Editing a nanobody against FlgB

The target was the flagellar basal body rod protein FlgB from a Planctomycetota bacterium.

Target sequence: MNISLTAADNITEVLSKILEFTERRRALITQNIMNVNTPGYEPKDMDVTEFADLMAQAISEHIYSQRLLLCDGKHVHFGREGSFETTSLIDERAAELLATDSREYLRYQTAKLSENLLNSHVAAGLLDRREMRDAPPRYF

Starting nanobody (numbered sequentially, without an antibody scheme): QVQLQESGGGLVQAGGSLRLSCAASGNTDDINGMGWYRQAPGKEREFVAGIFLILYGPADSVKGRFTISRDNAKNTVYLQMNSLKPEDTAVYYCAAFSFYTDEDYWGQGTQVTVSS

Computed backbone of the complex, before any changes:
């Protein structure tokens, strides 16, 4: 069990992990777009479904027991002191599109990038709202 | 106050399909997630699938048999259960959660029974 010495509560930790995940995924998708004309390039992504499942499990445990349980998956690993590691995967659908239809490839990657940026924005906004909720009262 | 109403449970033969619905009503403005849990006789309640906040494409997609989806206009989530097995027999509960207030809400449960 990893205990964060800097996180105020379990939901803040979950939102922070979502932000880290979306930042790493943004880098991969950006690389995929930049390499649309690179011979032999193999586009990659992260295991979004696995991460979503692990976060849902963490939220479920928090709801049930008020504990934060960050379990490792196949491609997502939580370390001590809040460290976080992910493994990228070949995106087979993207690889097929890159080989056959580069316009549809770019549309596919751009749609994923937009979705990922929205997820980052929503998570960041919730962190800000929680920080304002928990801030000390202002004295005149 | 948020109220959750489950529907769609029942008796089905193995290999069949069911679709559960959970509609949220009341003060739903701060609901950031909805999901499904189940409890079989003699077992602890376990998470089945959810849509939380920004994670679109919920955990049920990794199981290959269950799919979760949402109708935002109706504050309703659906659990599509395909290729049902007797071990899926349980009471299925809907839950909703607010990441802003830290409140959770639960439905009364709907029975799903899968016969051989």

All structures and binding changes here were predicted by computer, and none was measured at the bench.

1. Y56H+F99V was made on the starting nanobody, the initial working design. In CDR2, Tyr56 grazed target Glu115. In CDR3, Phe99 packed against target Ile11, Leu15, Ile59 and Leu126, with a backbone hydrogen bond to Arg130. The pair was predicted to be detrimental to binding and was dropped. The variant could not be placed reliably, so no contacts explained the loss.

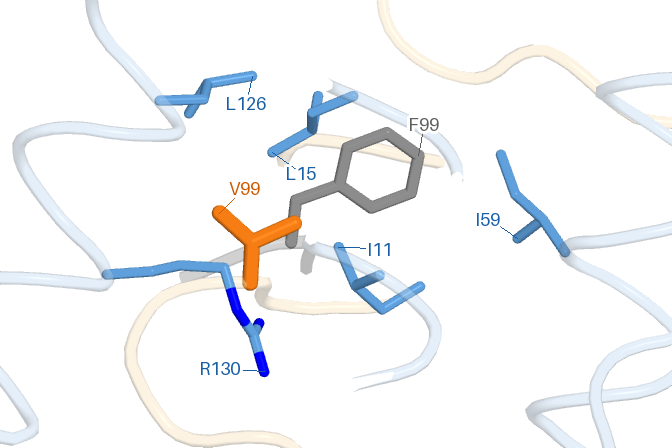
F99V near target Ile11, Leu15, Ile59, Leu126 and Arg130, with the old side chain gray, the new one orange and target residues blue. Throughout, dashed lines are the polar contacts of just the one model drawn; the text counts only contacts that most of the models share.

2. N32L+G57L changed CDR1 Asn32, which brushed target Leu126, and CDR2 Gly57, which brushed target Ala52. Predicted affinity increased, and this became the working design. The binder shifted: Leu32 packed against target Ile59, Leu57 made only glancing contacts, and Phe52 gained target Ile18 and Met55, although binder residues 53 to 55 each lost a contact. Added hydrophobic packing probably helped, but neither edit was tested alone.

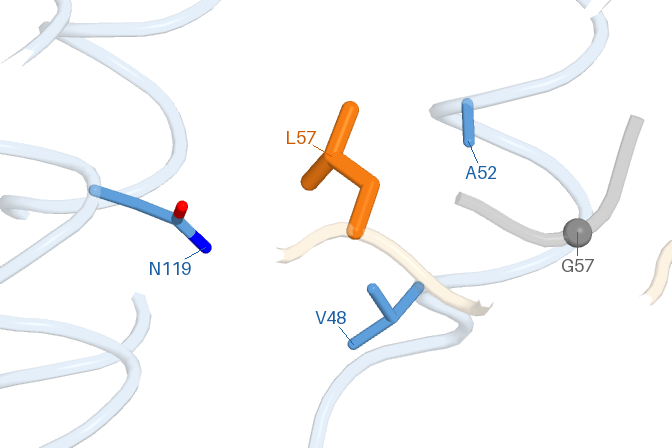
G57L near target Val48, Ala52 and Asn119, with the old binder laid onto the new pose.

3. I54V+L55I+Y56N+F97N altered three CDR2 residues and one in CDR3. Ile54 rested on target Leu126, and Leu55 on target Ile18, Val122 and Ala123. Tyr56 packed against target Glu115 and Leu118, with a backbone hydrogen bond to Asn119, while Phe97 covered target Ile11, Ile59, His62 and Ile63. With these edits in place, predicted binding fell. Val54 made only light contact, Ile55 touched target Ile18 and Asn119, Asn56 kept just the backbone bond, and Asn97 reached only target Ile63. The smaller side chains probably buried too little hydrophobic surface.

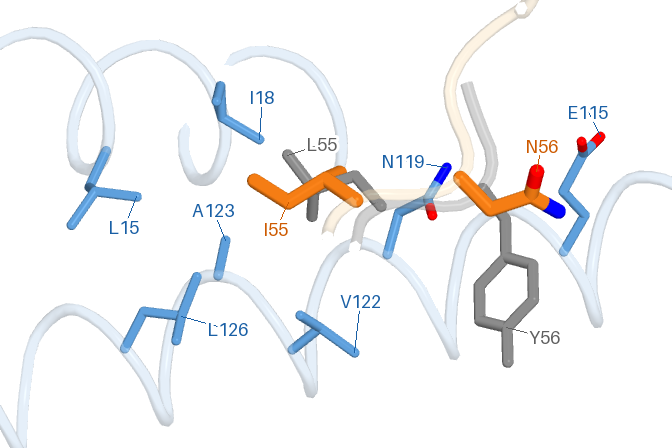
L55I+Y56N near target Ile18, Glu115, Asn119, Val122 and Ala123.

4. Y56N+P58I+F97L+Y100E replaced the same Tyr56 and Phe97, along with CDR2 Pro58, which lay on target Val48, and CDR3 Tyr100, which packed on target Arg133 and hydrogen-bonded to it through the backbone. Modelled binding deteriorated sharply against the working design. No dependable pose emerged. Removing three aromatic rings and a loop-stiffening proline may have been too much at once.

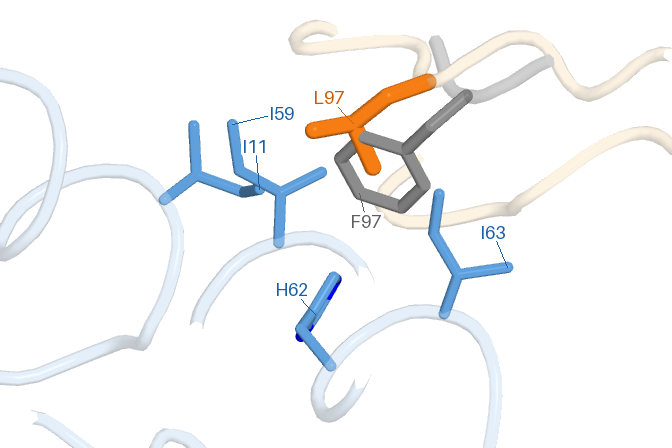
F97L near target Ile11, Ile59, His62 and Ile63.

5. F52M+Y56R+F97V+Y100L exchanged four aromatics: CDR2 Phe52, on target Ile18, Met55 and Ile59, and Tyr56, Phe97 and Tyr100, with the contacts described above. These edits were predicted to undermine the interaction. Met52 touched target Met55 and Ala56, Val97 held only target Ile63, and Arg56 and Leu100 kept their backbone bonds but lost their packing. Backbone bonds can survive a substitution, so the missing side-chain contacts were the likelier cost.

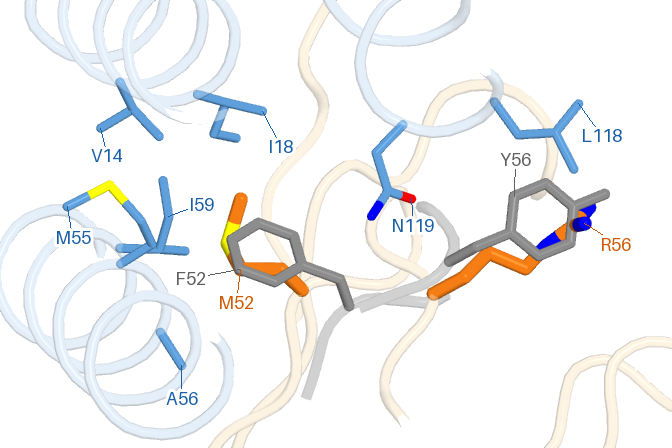
F52M+Y56R near target Ile18, Met55, Ala56, Ile59, Leu118 and Asn119.

6. F52M+D102K changed Phe52, on its hydrophobic patch, and CDR3 Asp102, which formed salt bridges with target Arg130 and Arg133. The pair was expected to be highly detrimental to binding. Met52 packed against target Met55, Ala56 and Ile59, while Lys102 lost both bridges and touched target Ala7 instead. Reversing the charge beside two arginines was the obvious suspect, though it was not isolated.

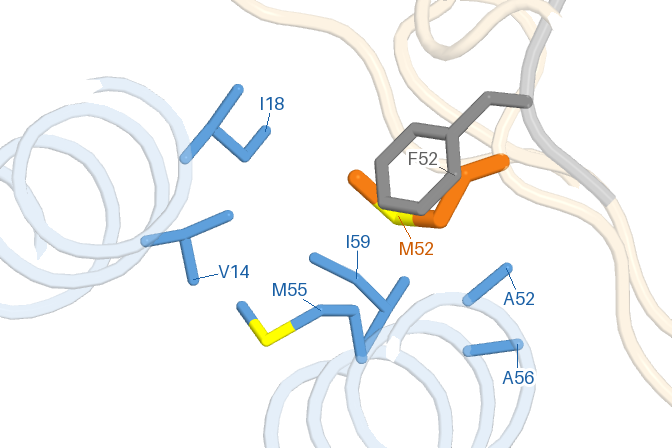
F52M near target Ile18, Met55, Ala56 and Ile59.

7. I54L+P58A edited two CDR2 residues, Ile54 on target Leu126 and Pro58 on target Val48. Computed affinity decreased greatly relative to the working design. The binding mode was uncertain, leaving no contacts to interpret. Both edits loosen backbone constraints, so a change in loop shape was one possibility.

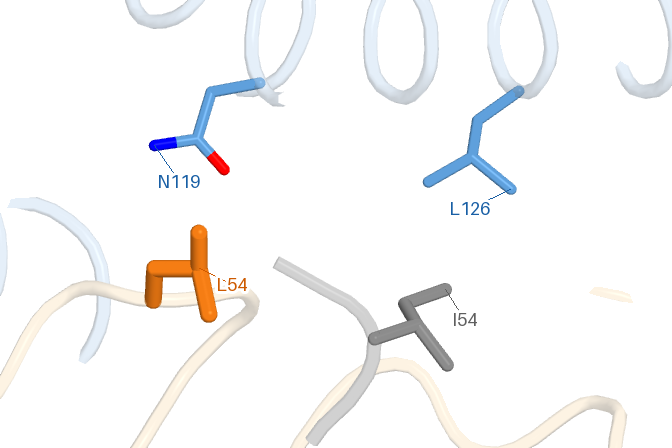
I54L near target Asn119 and Leu126, with the variant laid onto the earlier design's pose.

8. L32F+I51V+Y56E+T101N involved Leu32 on target Ile59, CDR2 Ile51 with no steady partner, Tyr56 on target Glu115, Leu118 and Asn119, and CDR3 Thr101, which skimmed target Arg133. With them in place, predicted binding fell steeply. The binder moved, Phe32 switched to target Leu126, and Glu56 had no lasting contact. Val51 and Asn101 behaved like their predecessors. An acid may have been a poor match for the surface around target Glu115.

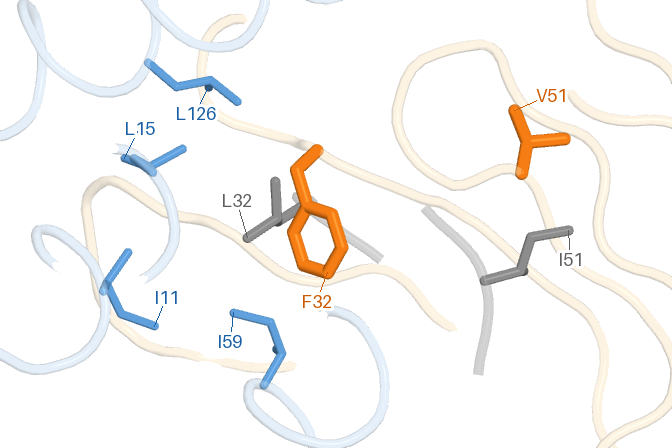
L32F+I51V with target Ile11, Leu15, Ile59 and Leu126.

9. I54W+F97L changed Ile54, on target Leu126, and Phe97, across target Ile11, Ile59, His62 and Ile63. Modelled binding deteriorated badly. No trustworthy complex was obtained. Tryptophan may have been hard to accommodate, or leucine may have covered too little of the ring's former patch.

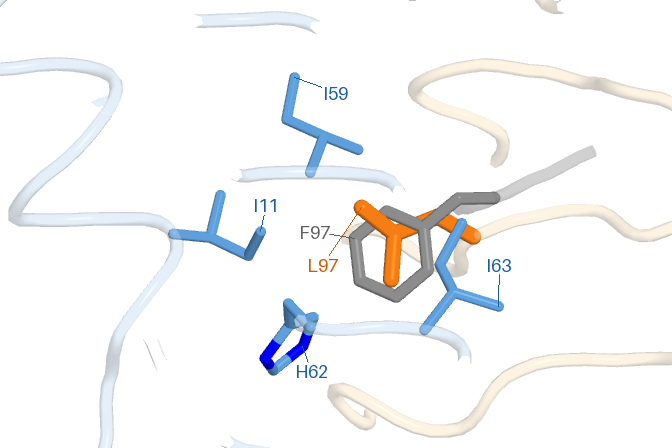
F97L beside target Ile11, Ile59, His62 and Ile63.

10. L32Y+F97I+F99Y+D102E replaced Leu32 on target Ile59, Phe97 on its patch, and Asp102 with its two salt bridges. It also replaced Phe99, which by then packed on target Leu126 and Arg129 and kept its backbone bond to Arg130. The interaction was predicted to be severely undermined. With no credible pose, the cause stayed open, but preserving charge and broadly similar chemistry was apparently insufficient.

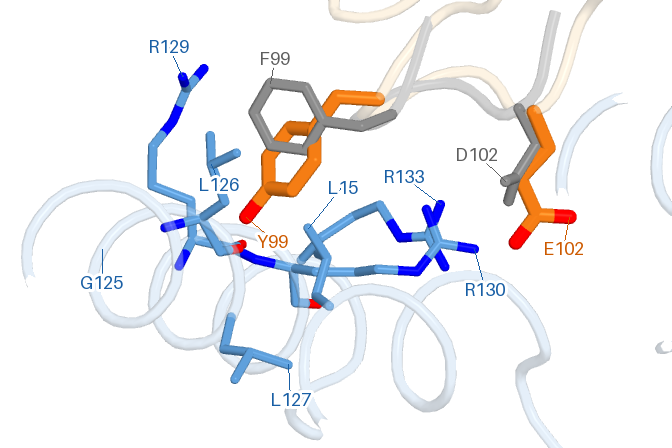
F99Y+D102E near target Leu126, Arg129, Arg130 and Arg133, with the variant laid onto the earlier design's pose.

11. Y56E+L57I+Y100R+D104L changed Tyr56 by target Glu115 and Leu118, Leu57 grazing target Val48, Ala52 and Asn119, Tyr100 on target Arg133, and CDR3 Asp104 on target Ile63. The set was predicted to be strongly detrimental to binding. In a shifted pose, Ile57 packed on target Ala52 and Asp53 and Leu104 stayed on target Ile63, but Glu56 disengaged. Arg100 held on to target Arg133 while sitting near Arg129, so charge repulsion may have compounded the loss of Tyr56.

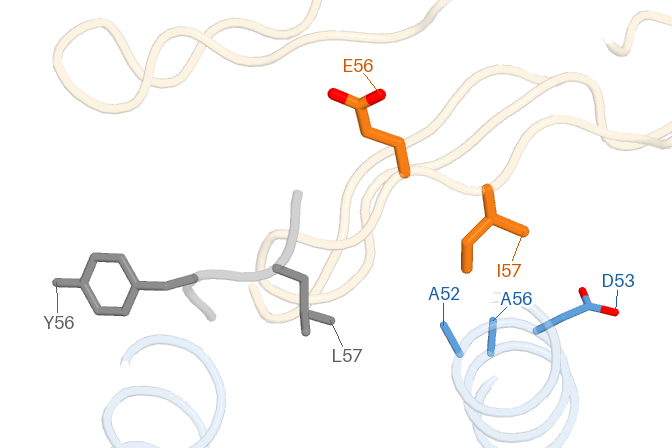
L57I+Y56E near target Ala52, Asp53 and Ala56, with the old binder laid onto the new pose.

12. F52I+I54L+P58Y+F97R swapped Phe52 on target Ile18, Met55 and Ile59, Ile54 on target Leu126, Pro58 on target Val48, and Phe97 on its largely nonpolar patch. Predicted affinity decreased sharply. The complex could not be modelled with confidence. A charge among the target's isoleucines or the loss of the proline could each have contributed.

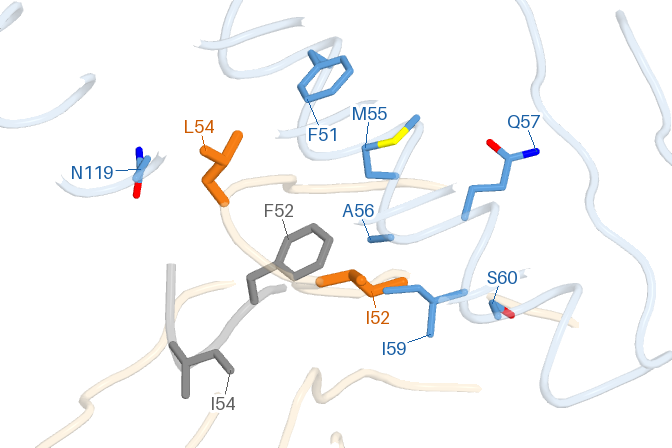
I54L+F52I near target Met55, Ala56, Ile59 and Asn119, with the variant laid onto the earlier design's pose.

13. Y56Q+L57I replaced Tyr56, on target Glu115, Leu118 and Asn119, and its lightly engaged neighbour Leu57. With this pair in place, computed binding fell a long way. The pose shifted, Ile57 met target Ala56, and Gln56 found no stable partner. Since a neutral side chain disengaged just as glutamate had, losing the ring may have mattered more than gaining a charge.

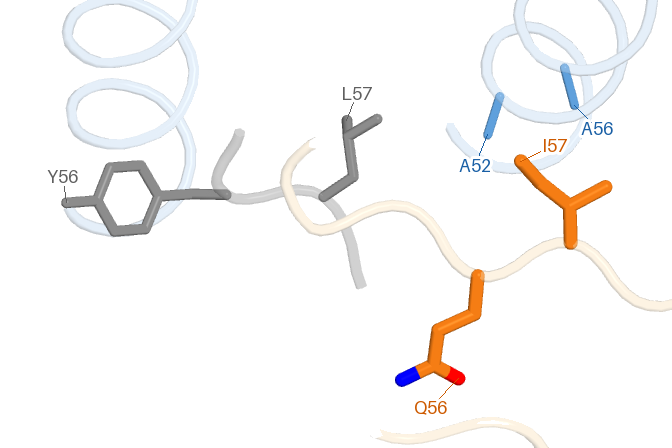
L57I+Y56Q near target Ala52 and Ala56, with the old binder laid onto the new pose.

14. L55M+F99I changed Leu55, on target Ile18, Val122 and Ala123, and Phe99, on target Leu126, Arg129 and Arg130. Predicted binding deteriorated markedly. Met55 of the binder packed against target Ile18, Phe51 and Asn119, while Ile99 kept target Leu126 and the backbone bond to Arg130. Binder Phe52 and Phe97 each lost a hydrophobic contact, but these modest changes did not clearly explain so large a drop.

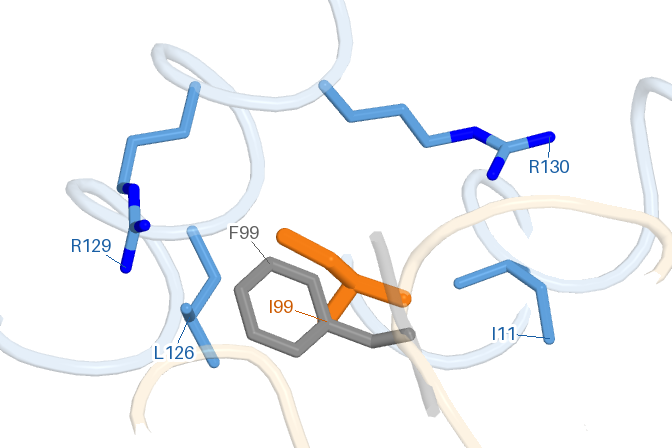
F99I near target Ile11, Leu126, Arg129 and Arg130.

15. G50H+F52L+F97R+T101Y edited CDR2 Gly50, which just reached target Ala56, Thr101, which just reached target Arg133, and Phe52 and Phe97, both packed around target Ile59. These edits were expected to undermine the interaction heavily. No reliable pose was found. Arg97 again put a charge opposite a greasy surface, and histidine might have crowded the space glycine had left.

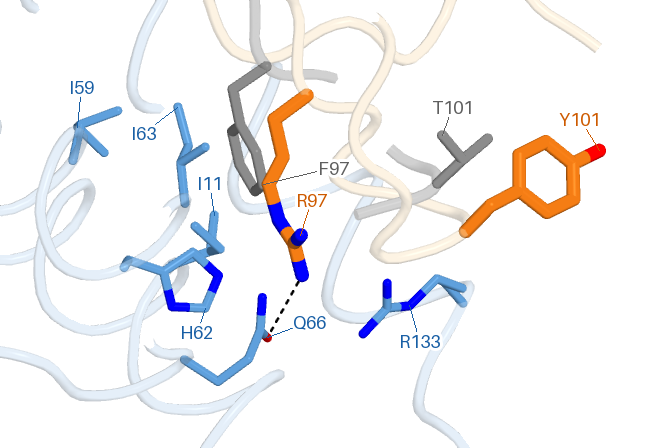
F97R+T101Y near target Ile11, Ile59, His62, Ile63 and Arg133.

16. F52I+I54F+L55W+F99V replaced Phe52 on target Ile18, Met55 and Ile59, Ile54 on target Leu126, Leu55 on target Ile18, Val122 and Ala123, and Phe99 on target Leu126, Arg129 and Arg130. The combination was predicted to be highly beneficial for binding and became the working design. In a new pose, Trp55 packed against target Ile18, Phe21, Thr22, Val48, Phe51, Ala52 and Asn119 and hydrogen-bonded to Glu115. Its large ring and polar NH plausibly suited this hydrophobic pocket with an acid nearby. Phe54 packed on target Leu118 and Asn119, Ile52 on target Met55, Ala56 and Ile59, and Val99 on target Ile11, Leu126 and Arg130. Framework Tyr37 and Phe47 lost contacts. No edit could be credited alone, and F52I and F99V had both appeared in losing variants.

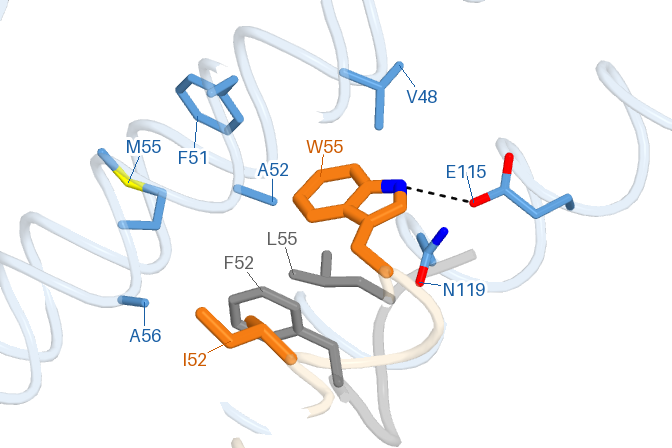
L55W+F52I near target Val48, Phe51, Ala52, Met55, Ala56, Glu115 and Asn119, with the old binder laid onto the new pose.

17. L53S+Y100W changed CDR2 Leu53, packed against target Ile18, Asn119, Val122 and Ala123, and Tyr100, against target Arg129, Met132 and Arg133. Predicted affinity decreased relative to the working design. Trp100 reproduced the tyrosine's contacts, whereas Ser53 had only a hydrogen bond to target Asn119, and Val99 lost its packing on target Arg130. One polar bond probably could not replace the buried leucine.

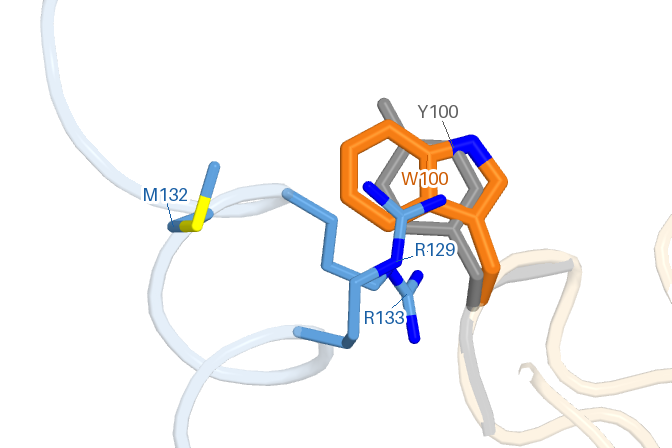
Y100W near target Arg129, Met132 and Arg133.

The best design overall was variant 16, carrying N32L+F52I+I54F+L55W+G57L+F99V. It had a confidently modelled interface and was predicted to bind far better than the starting nanobody.

Final sequence: QVQLQESGGGLVQAGGSLRLSCAASGNTDDILGMGWYRQAPGKEREFVAGIILFWYLPADSVKGRFTISRDNAKNTVYLQMNSLKPEDTAVYYCAAFSVYTDEDYWGQGTQVTVSS

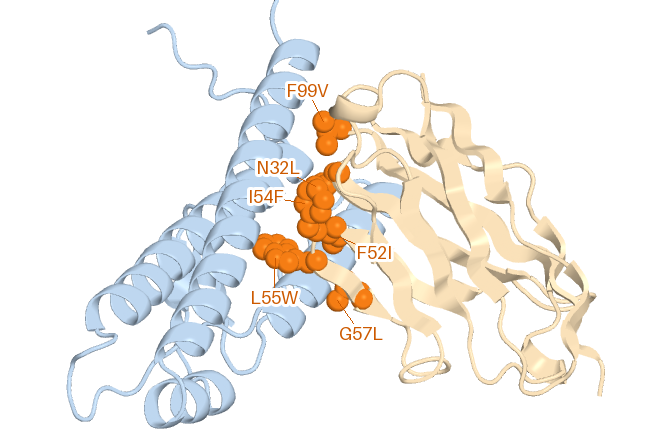
The whole final complex, with the target pale blue, the binder pale orange and side chains that differ from the start as orange spheres.

Against FlgB, the predictions favored broad hydrophobic packing on the target's helices. In the binder's CDR2, that meant Trp55 in the pocket around target Ile18, Phe21 and Phe51, Phe54 on target Leu118 and Asn119, and aliphatic residues at 52, 53 and 57. Binder Leu32 and Val99 covered the surface around target Leu126, and Phe97 spanned target Ile11, Ile59, His62 and Ile63. At the target's basic end, they favored binder acids, Asp30 against Arg129 and Asp102 against Arg130, with an aromatic at binder position 100 along Arg129, Met132 and Arg133.

The predictions argued against positive charge at binder positions 100 and 102, shrinking Leu53 to a polar residue, and replacing Phe97, Pro58 or Tyr56, although the last two were not among the final design's main contacts. Every variant altered several positions, so these preferences were inferred from combinations.